The surface that this nanobody covers on its target, an HPt domain-containing protein from Kordia, is built mostly from helices. They present a patch of aliphatic and aromatic side chains, bordered by an acidic loop and by a helical stretch bearing lysines and histidines. All structures here are models, and every verdict rests on a computed assessment of the interface, with no affinity measured.

Target sequence: MQLDSPNLSYIKELADGDAEFEASLIAILKKELPKEKEAFLESIRKQNYQNSAAHVHKIKHKISILGLEKSYDFAIAFEEDLKNDNPEQYDTFLKILQNMEEFLTTI

Starting nanobody: QLQLVESGGGLVQAGGSLRLSCTASGSAVVTGWFRQGPGKEREFVASIRRDGSRTYYVDSVKGRFTISRDNAKNTLYLQMNSLKSEDTAVYYCAALEIEDSDVALHWGKGTRVTVSS

Co-folded model of the target and the binder:
Amino acid sequence: MQLDSPNLSYIKELADGDAEFEASLIAILKKELPKEKEAFLESIRKQNYQNSAAHVHKIKHKISILGLEKSYDFAIAFEEDLKNDNPEQYDTFLKILQNMEEFLTTI
Amino acid sequence: QLQLVESGGGLVQAGGSLRLSCTASGSAVVTGWFRQGPGKEREFVASIRRDGSRTYYVDSVKGRFTISRDNAKNTLYLQMNSLKSEDTAVYYCAALEIEDSDVALHWGKGTRVTVSS
């Protein structure tokens, strides 16, 4: 699967020139994404895939705010896989998270 | 639990009008409309602040589309006039959920608008 690249187009379009609002959304993403990634990783290590699905459910809405349409569709499917105890596509999801974190360090 | 439900799409002749609506449950703030045409990426259409104080439109729809919000119904509207074939798309409602320590962007399932010539 070829992954799309994170971007701010949705944030900028929805913020409509409100720079303080835009900055506040970015700040929340920078603070919370690493925490959610670690919680997800811990759930995978414990093989608690129902809990892993709950983490993916929450994370997918950050995937969408960073303009990642293809990754969002992937996350929906991966969440369902995890509900059926199937972590097979874990490496792809991890790469999505890494791309988001790298992007957030550049802004 | 957030739910976004769009309605109002359909088939309309060029020059006609449609009114889309999107109702959100929960704590999300419906903020805008996006659309995805055949073979295209999803693109921004219009946004409105929760209090209605400011609206913003992509240039291709200015003067033809009007976004509005009914706070009592927690519902966002898009009035689409003078429709053109290039307006054919699935229209998606977007809602931001913002809490003290978290943010989420939610999408509706979409409502299809087809403009025939």

Residues are numbered sequentially along each chain, without an antibody numbering scheme. The target's hydrophobic patch comprises Y10, L14, F21, L25, I28, L29 and I65, and the binder covers it chiefly with L96, I98, V103 and L105 of its CDR3 loop, helped by F34 and W107. At the borders, binder R54 pairs with target D16, and binder D102 with target K58 and K62. Each trial makes its replacements in the best design so far, initially the starting nanobody, and they are carried forward only if the variant is predicted to improve on it.

## Trial 1: positions 49, 56 and 105

The replacements R49->N, Y56->N and L105->Q bring a large predicted loss. In the starting design, binder R49 and Y56 rest against target D18 and D16 respectively, while L105 lies among target Y10, L14, S64 and I65. The variant cannot be placed reliably, so its contacts are unknown. A polar amide in the leucine's largely nonpolar site is a plausible cause, although the shorter side chains facing the acidic loop may contribute.

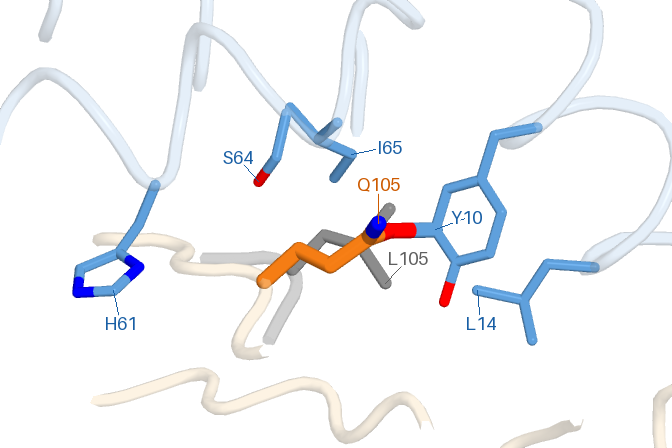
Binder L105->Q, with the old side chain in gray, the new one in orange, and target Y10, L14, H61, S64 and I65 in blue. Only one of the repeated predictions is pictured each time, with dashes for its possible hydrogen bonds; the description keeps to bonds found in a majority of the models.

## Trial 2: positions 49, 99 and 102

With R49->Q, E99->P and D102->L, computed binding goes down sharply. Binder D102 forms salt bridges with target K58 and K62, which leucine cannot reproduce. E99 only grazes target I28, but a proline there restricts the loop's backbone. No dependable model of the complex emerges, so lost charge pairing and an altered loop shape remain inferences.

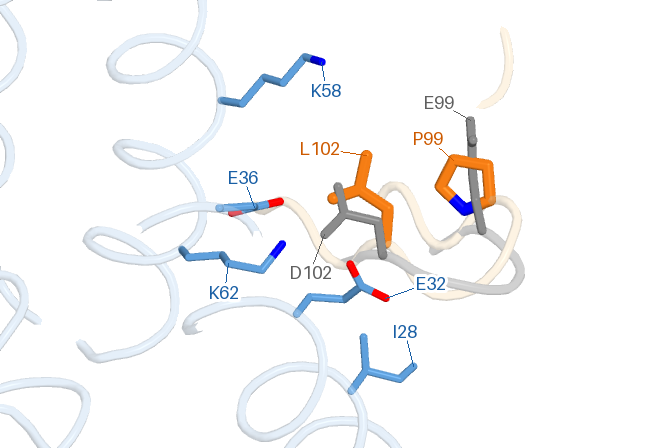
Binder D102->L and E99->P beside target I28, E32, E36, K58 and K62.

## Trial 3: positions 29, 100 and 103

The variant carrying V29->I, D100->G and V103->I comes out behind in the prediction. Binder V29 and D100 have no lasting contact with the target, whereas V103 sits against target L25, I28, L29 and I65. Isoleucine preserves that hydrophobic character, and the variant's placement is uncertain, so the contacts do not explain the result.

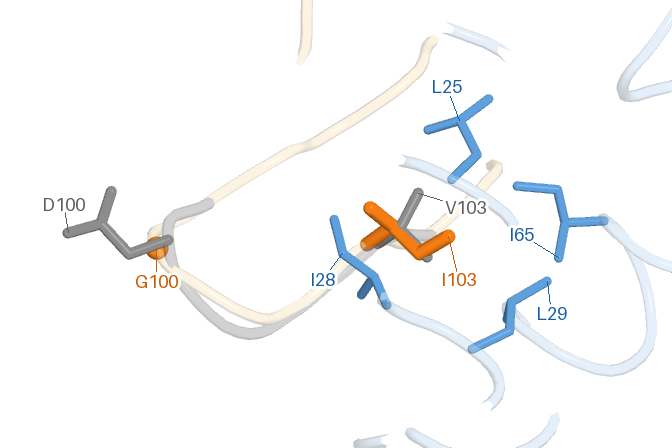
Binder V103->I and D100->G, shown with target L25, I28, L29 and I65.

## Trial 4: positions 96, 98 and 101

Introducing L96->F, I98->F and S101->Y is predicted to be very damaging. Binder L96 ordinarily meets target L14 and F21, and I98 meets F21 and L25. The new rings are hydrophobic too, but larger and flatter, and the variant finds no well-defined position. They may crowd a surface that the aliphatic side chains already fit.

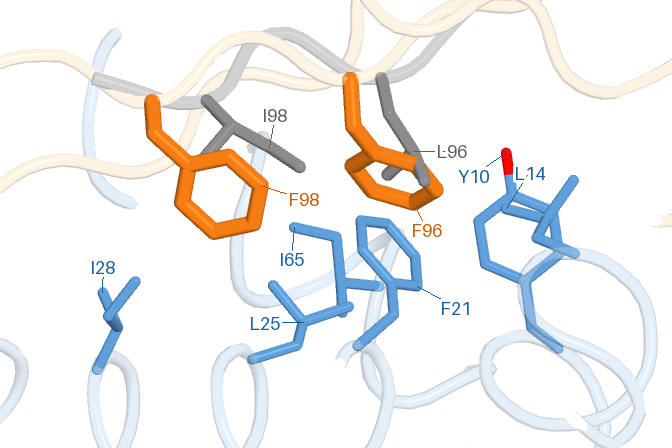
Binder L96->F and I98->F among target Y10, L14, F21, L25, I28 and I65.

## Trial 5: positions 96, 98 and 104

Together, L96->D, I98->M and A104->N are predicted to destabilize the complex severely. The new contacts cannot be established, but the old ones suggest a reason: aspartate at 96 would face target L14 and F21, which offer nothing to compensate a charge removed from water. The changes beside target L25 and H61, at binder positions 98 and 104, may add to the cost.

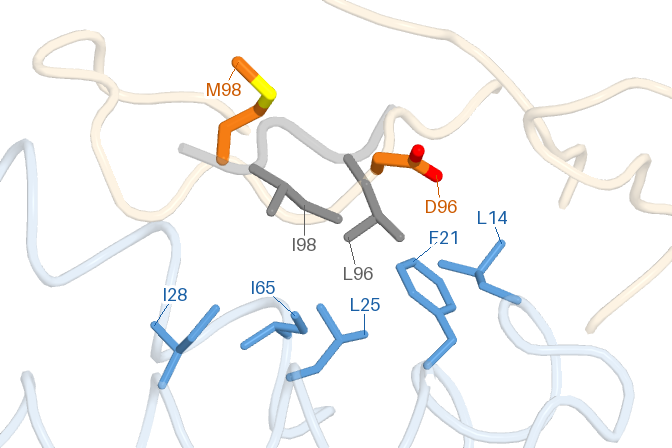
Binder L96->D and I98->M, laid onto the earlier design's pose, with target L14, F21, L25, I28 and I65.

## Trial 6: positions 50, 54 and 98

A large predicted loss follows R50->W, R54->K and I98->S. Binder R50 has no regular partner on the target, and lysine retains the charge that R54 offers target D16. Serine, however, is too small and polar to cover target F21 and L25 as I98 does. That makes it a reasonable suspect, though there is no trustworthy structure to check.

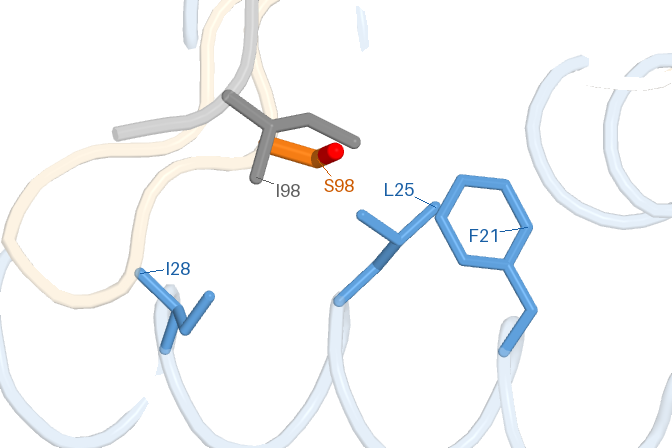
Binder I98->S next to target F21, L25 and I28.

## Trial 7: positions 31, 54 and 101

The combination T31->N, R54->S and S101->Y is predicted to be tolerated, with about the same computed binding. Binder S54 exchanges the salt bridge to target D16 for a hydrogen bond. N31 bonds to the backbone of target L14, which binder A94 now also touches, and these additions may offset the missing charge pair. Y101, like the serine before it, only brushes target I28 and E32. The starting design is retained.

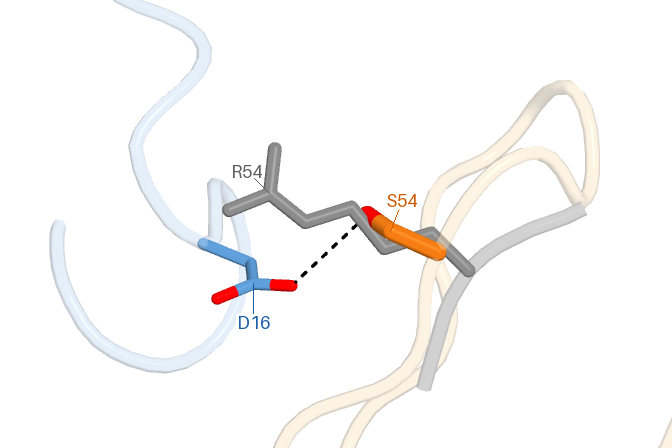
Binder R54->S with target D16.

## Trial 8: positions 56, 102 and 105

Computed binding goes down with Y56->H, D102->Y and L105->N. Binder H56 stays against target D16. Y102 contacts target E32 but gives up the salt bridges to K58 and K62. N105 forms hydrogen bonds with target Y10 and S64, yet loses the backbone-to-backbone bond with H61, and target L14 loses its packing against binder positions 96 and 105. The new polar contacts apparently do not repay these losses.

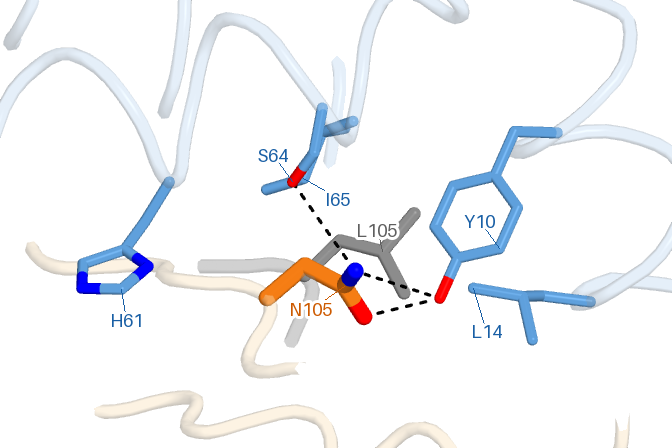
Binder L105->N amid target Y10, L14, H61, S64 and I65.

## Trial 9: positions 101, 102 and 105

S101->F, D102->F and L105->F leave the variant far behind in the prediction. Phenylalanine at 102 cannot pair with the target's lysines as aspartate does, and at 105 it must fit a ring into the leucine's space near target Y10 and I65. Either could matter, but the modelled arrangement is too uncertain to say.

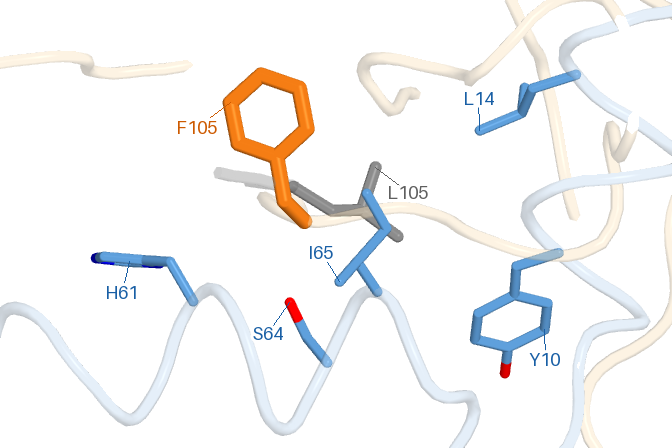
Binder L105->F, superimposed on the earlier design's pose, with target Y10, L14, H61, S64 and I65.

## Trial 10: positions 97, 101 and 104

The variant carrying E97->R, S101->G and A104->G comes out ahead in the prediction. Binder position 97 makes no persistent target contact before or after, G101 still skims target I28 and E32, and G104 touches target H61 more lightly than alanine does. The contacts thus offer no clear explanation, though the glycines may let the loop settle more easily, or the charge reversal may suit the acidic target. All three replacements pass into the best design so far.

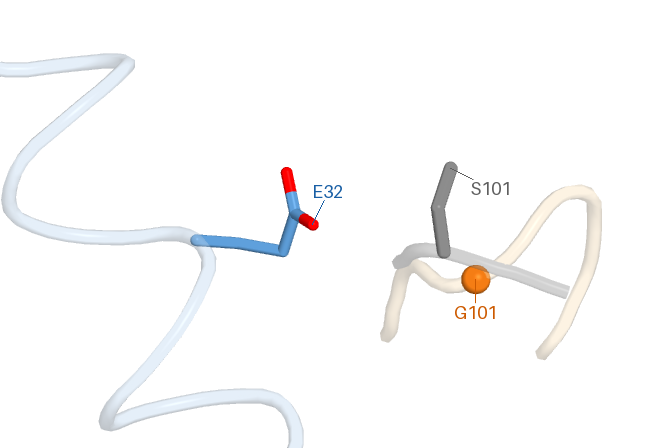
Binder S101->G near target E32.

## Trial 11: positions 98, 99 and 103

I98->V, E99->A and V103->I produce a predicted loss. Binder I103 adds target L25 to the valine's contacts with I28, L29 and I65. The shorter V98, however, lets go of target F21 and scarcely reaches L25, and the salt bridge from binder R54 to target D16 disappears. Position 99 stays out of contact. The losses seem to outweigh the added packing.

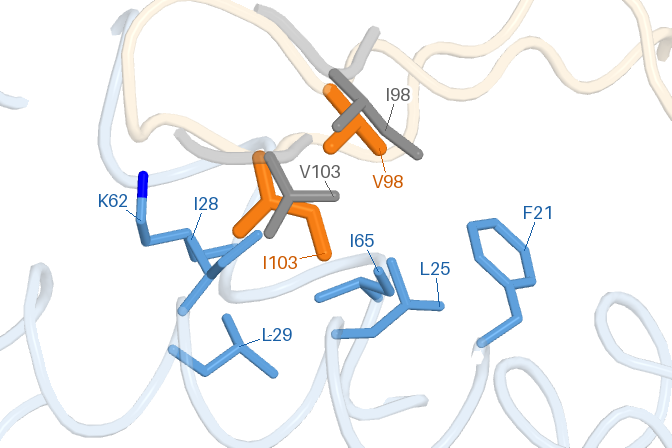
Binder V103->I and I98->V with target F21, L25, I28, L29, K62 and I65.

## Trial 12: positions 31, 50 and 103

With T31->S, R50->G and V103->I, computed binding goes up sharply. Binder I103 again reaches target L25 and keeps the backbone hydrogen bond to K62. S31 gives up the threonine's contact with target L14, and position 50 remains without a partner. Nearby, binder V30 now lies against target L14 and F21, and R49 also meets F21, while binder L96 leaves F21 and S47 loses its bond to target E13.

Since V103->I also appears in two predicted losses, the gain may depend on combining it with this rearrangement, which the smaller residues at 31 and 50 could permit. All three replacements are carried forward.

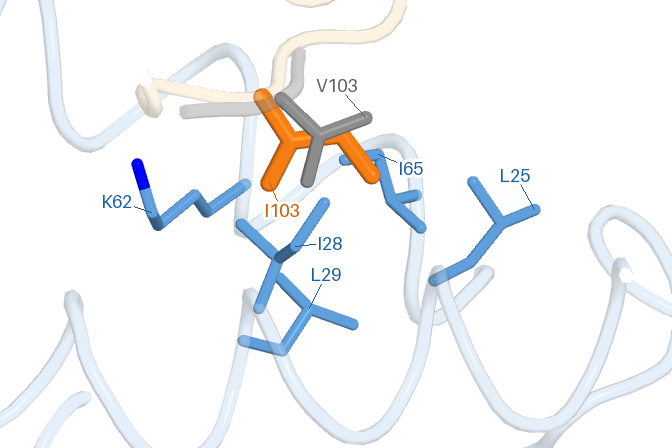
Binder V103->I among target L25, I28, L29, K62 and I65.

## Trial 13: positions 54, 98 and 105

R54->Y, I98->M and L105->I are predicted to destabilize the complex greatly. In the best design so far, binder R54 forms salt bridges with target D16 and D18, which tyrosine cannot supply, and I98 rests on target I28. Isoleucine at 105 branches close to the backbone and might disturb its hydrogen bonds to target H61 and S64. With no reliable placement for the variant, these explanations remain tentative.

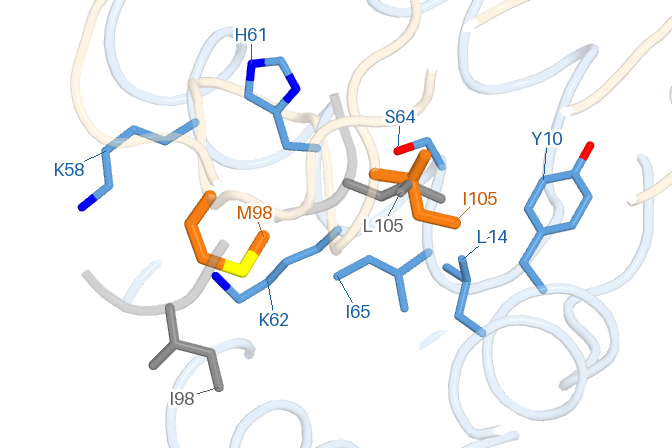
Binder L105->I and I98->M, overlaid on the earlier design's pose, with target Y10, L14, K58, H61, K62, S64 and I65.

## Trial 14: positions 31, 100 and 104

Computed binding is essentially unchanged by S31->T, D100->G and G104->A. Binder positions 31 and 100 make no sustained target contact in either form. A104 presses more fully on target H61, while binder D102 loses its salt bridge to target K58. A methyl group therefore appears acceptable at 104, but these replacements are not kept.

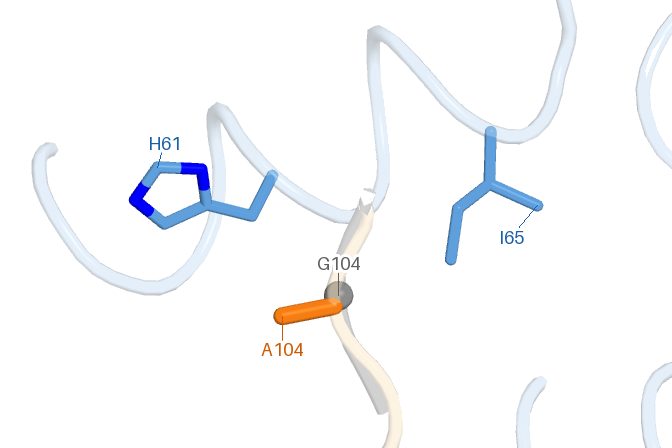
Binder G104->A beside target H61 and I65.

## Trial 15: positions 49, 103 and 105

The set R49->F, I103->W and L105->N is predicted to be highly damaging. Binder R49 forms a hydrogen bond to the backbone of target A15 and a salt bridge to D18, both impossible for a phenylalanine side chain. Tryptophan probably overfills the site of I103, and asparagine puts a polar group into that of L105. The variant adopts no clear orientation that would help separate these effects.

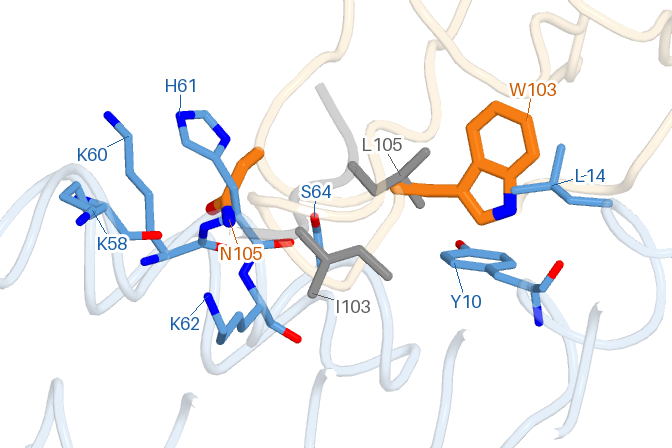
Binder I103->W and L105->N, laid onto the earlier design's pose, with target Y10, L14, K58, K60, H61, K62 and S64.

## Trial 16: positions 56, 103 and 104

Y56->F, I103->V and G104->L give a large predicted loss. Binder F56 and V103 keep the same target partners as their predecessors, and L104 extends onto target K58 and H61. Elsewhere, binder I98 loses target I28 while L96 regains F21. The leucine may shift the loop, and valine may fill its site less fully, but the contact changes are modest for so large an effect.

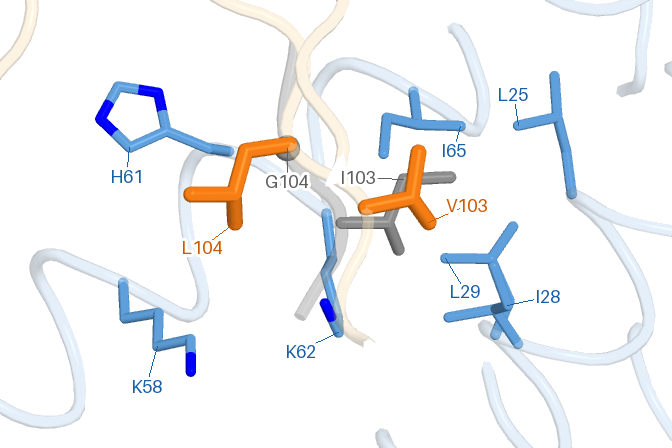
Binder I103->V and G104->L with target L25, I28, L29, K58, H61, K62 and I65.

## Trial 17: positions 56, 101 and 105

After Y56->H, G101->Y and L105->F, the design comes out behind in the prediction. Binder H56 gains hydrogen bonds to target E13 and D16, H106 gains one to target H61, and F105 retains all the leucine's partners. Y101 merely grazes target E32. These contacts do not account for the loss, a reminder that additional interactions need not mean a better fit.

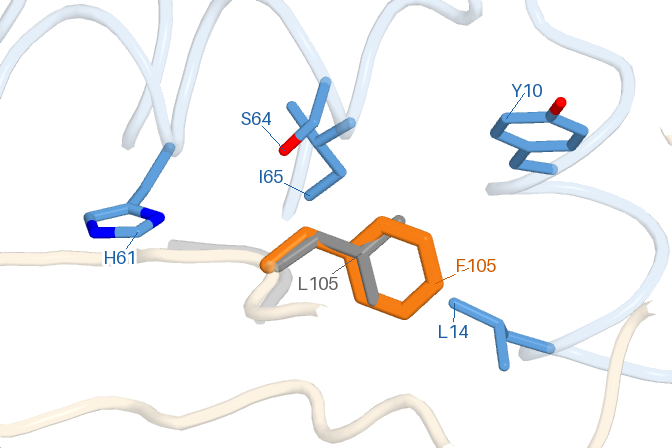
Binder L105->F amid target Y10, L14, H61, S64 and I65.

## Trial 18: positions 56, 101 and 104

Computed binding goes down steeply with Y56->F, G101->P and G104->N. Binder P101 and N104 make fuller contact with target E32 and H61 respectively than the glycines do, and F56 remains on target D16. Meanwhile, binder L105 loses its packing against target Y10. A stiffer, bulkier loop may sit less well on the hydrophobic patch, although the missing hydroxyl at 56, shared with trial 16, could also matter.

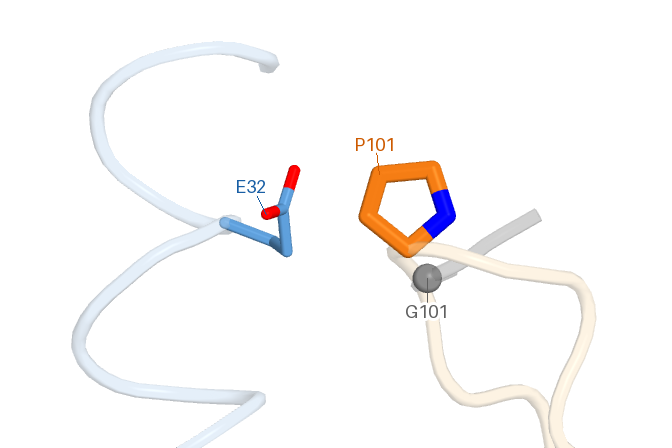
Binder G101->P next to target E32.

## Trial 19: positions 49, 54 and 105

R49->K, R54->N and L105->S are predicted to be severely damaging. The two binder arginines engage target A15, D16 and D18; lysine keeps the charge with a different hydrogen-bonding geometry, and asparagine has neither the charge nor the reach. Serine would leave much of the leucine's site empty. The variant cannot be positioned with confidence, plausibly because both regions are disturbed at once.

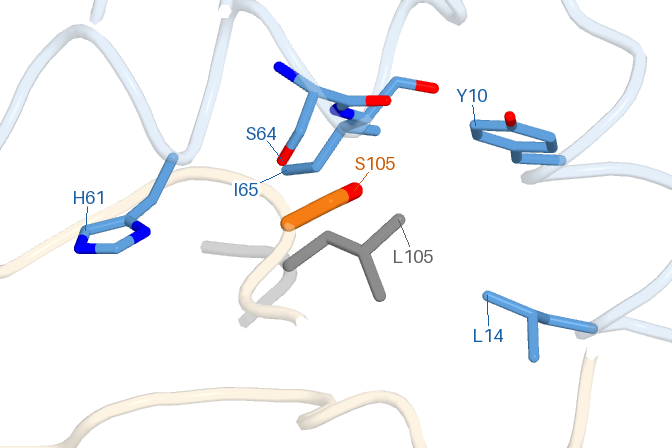
Binder L105->S, superimposed on the earlier design's pose, with target Y10, L14, H61, S64 and I65.

## The resulting design and the target's preferences

The best design overall is that of trial 12, which comes out far ahead of the starting nanobody in the prediction and has a confidently modelled interface. It carries T31->S, R50->G, E97->R, S101->G, V103->I and A104->G.

Final sequence: QLQLVESGGGLVQAGGSLRLSCTASGSAVVSGWFRQGPGKEREFVASIRGDGSRTYYVDSVKGRFTISRDNAKNTLYLQMNSLKSEDTAVYYCAALRIEDGDIGLHWGKGTRVTVSS

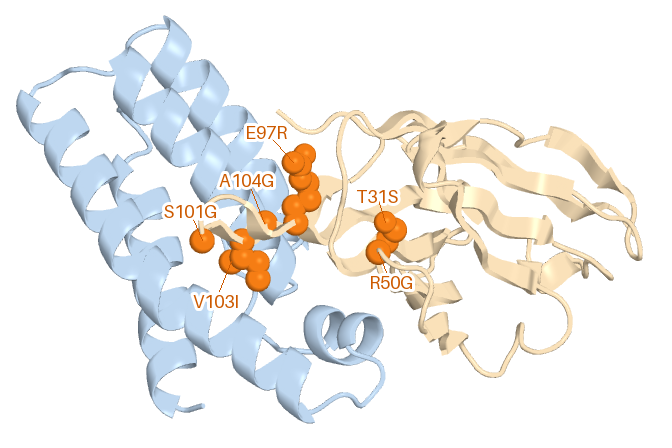
The whole final complex, with the target in pale blue, the binder in pale orange and the side chains that differ from the start as orange spheres.

The predictions favor a binder that covers the target's hydrophobic patch with medium-sized aliphatic side chains. Binder L96, I98 and I103 share target L25, I28, L29 and I65, while L105 lies against target Y10, L14 and I65 and bonds through its backbone to H61 and S64. Binder V30, F34 and W107 complete the cover. Every variant altered at 96, 98 or 105 is a predicted loss, whether the new residue is polar, aromatic or a close relative, although none of these replacements is tested alone.

At the borders, the predictions favor complementary charge: arginines at binder 49 and 54 for target D16 and D18, with Y56 alongside, and aspartate at 102 for target K58 and K62. Serine at 54, which can still form a hydrogen bond, is tolerated in one combination. Small residues accompany the predicted gains at 31, 50, 101 and 104, and position 104 appears to accept glycine or alanine. The changes to avoid, on this evidence, are polar or oversized side chains at the aliphatic positions, added bulk at 104, and hydrophobic residues in place of the charged partners at the rim.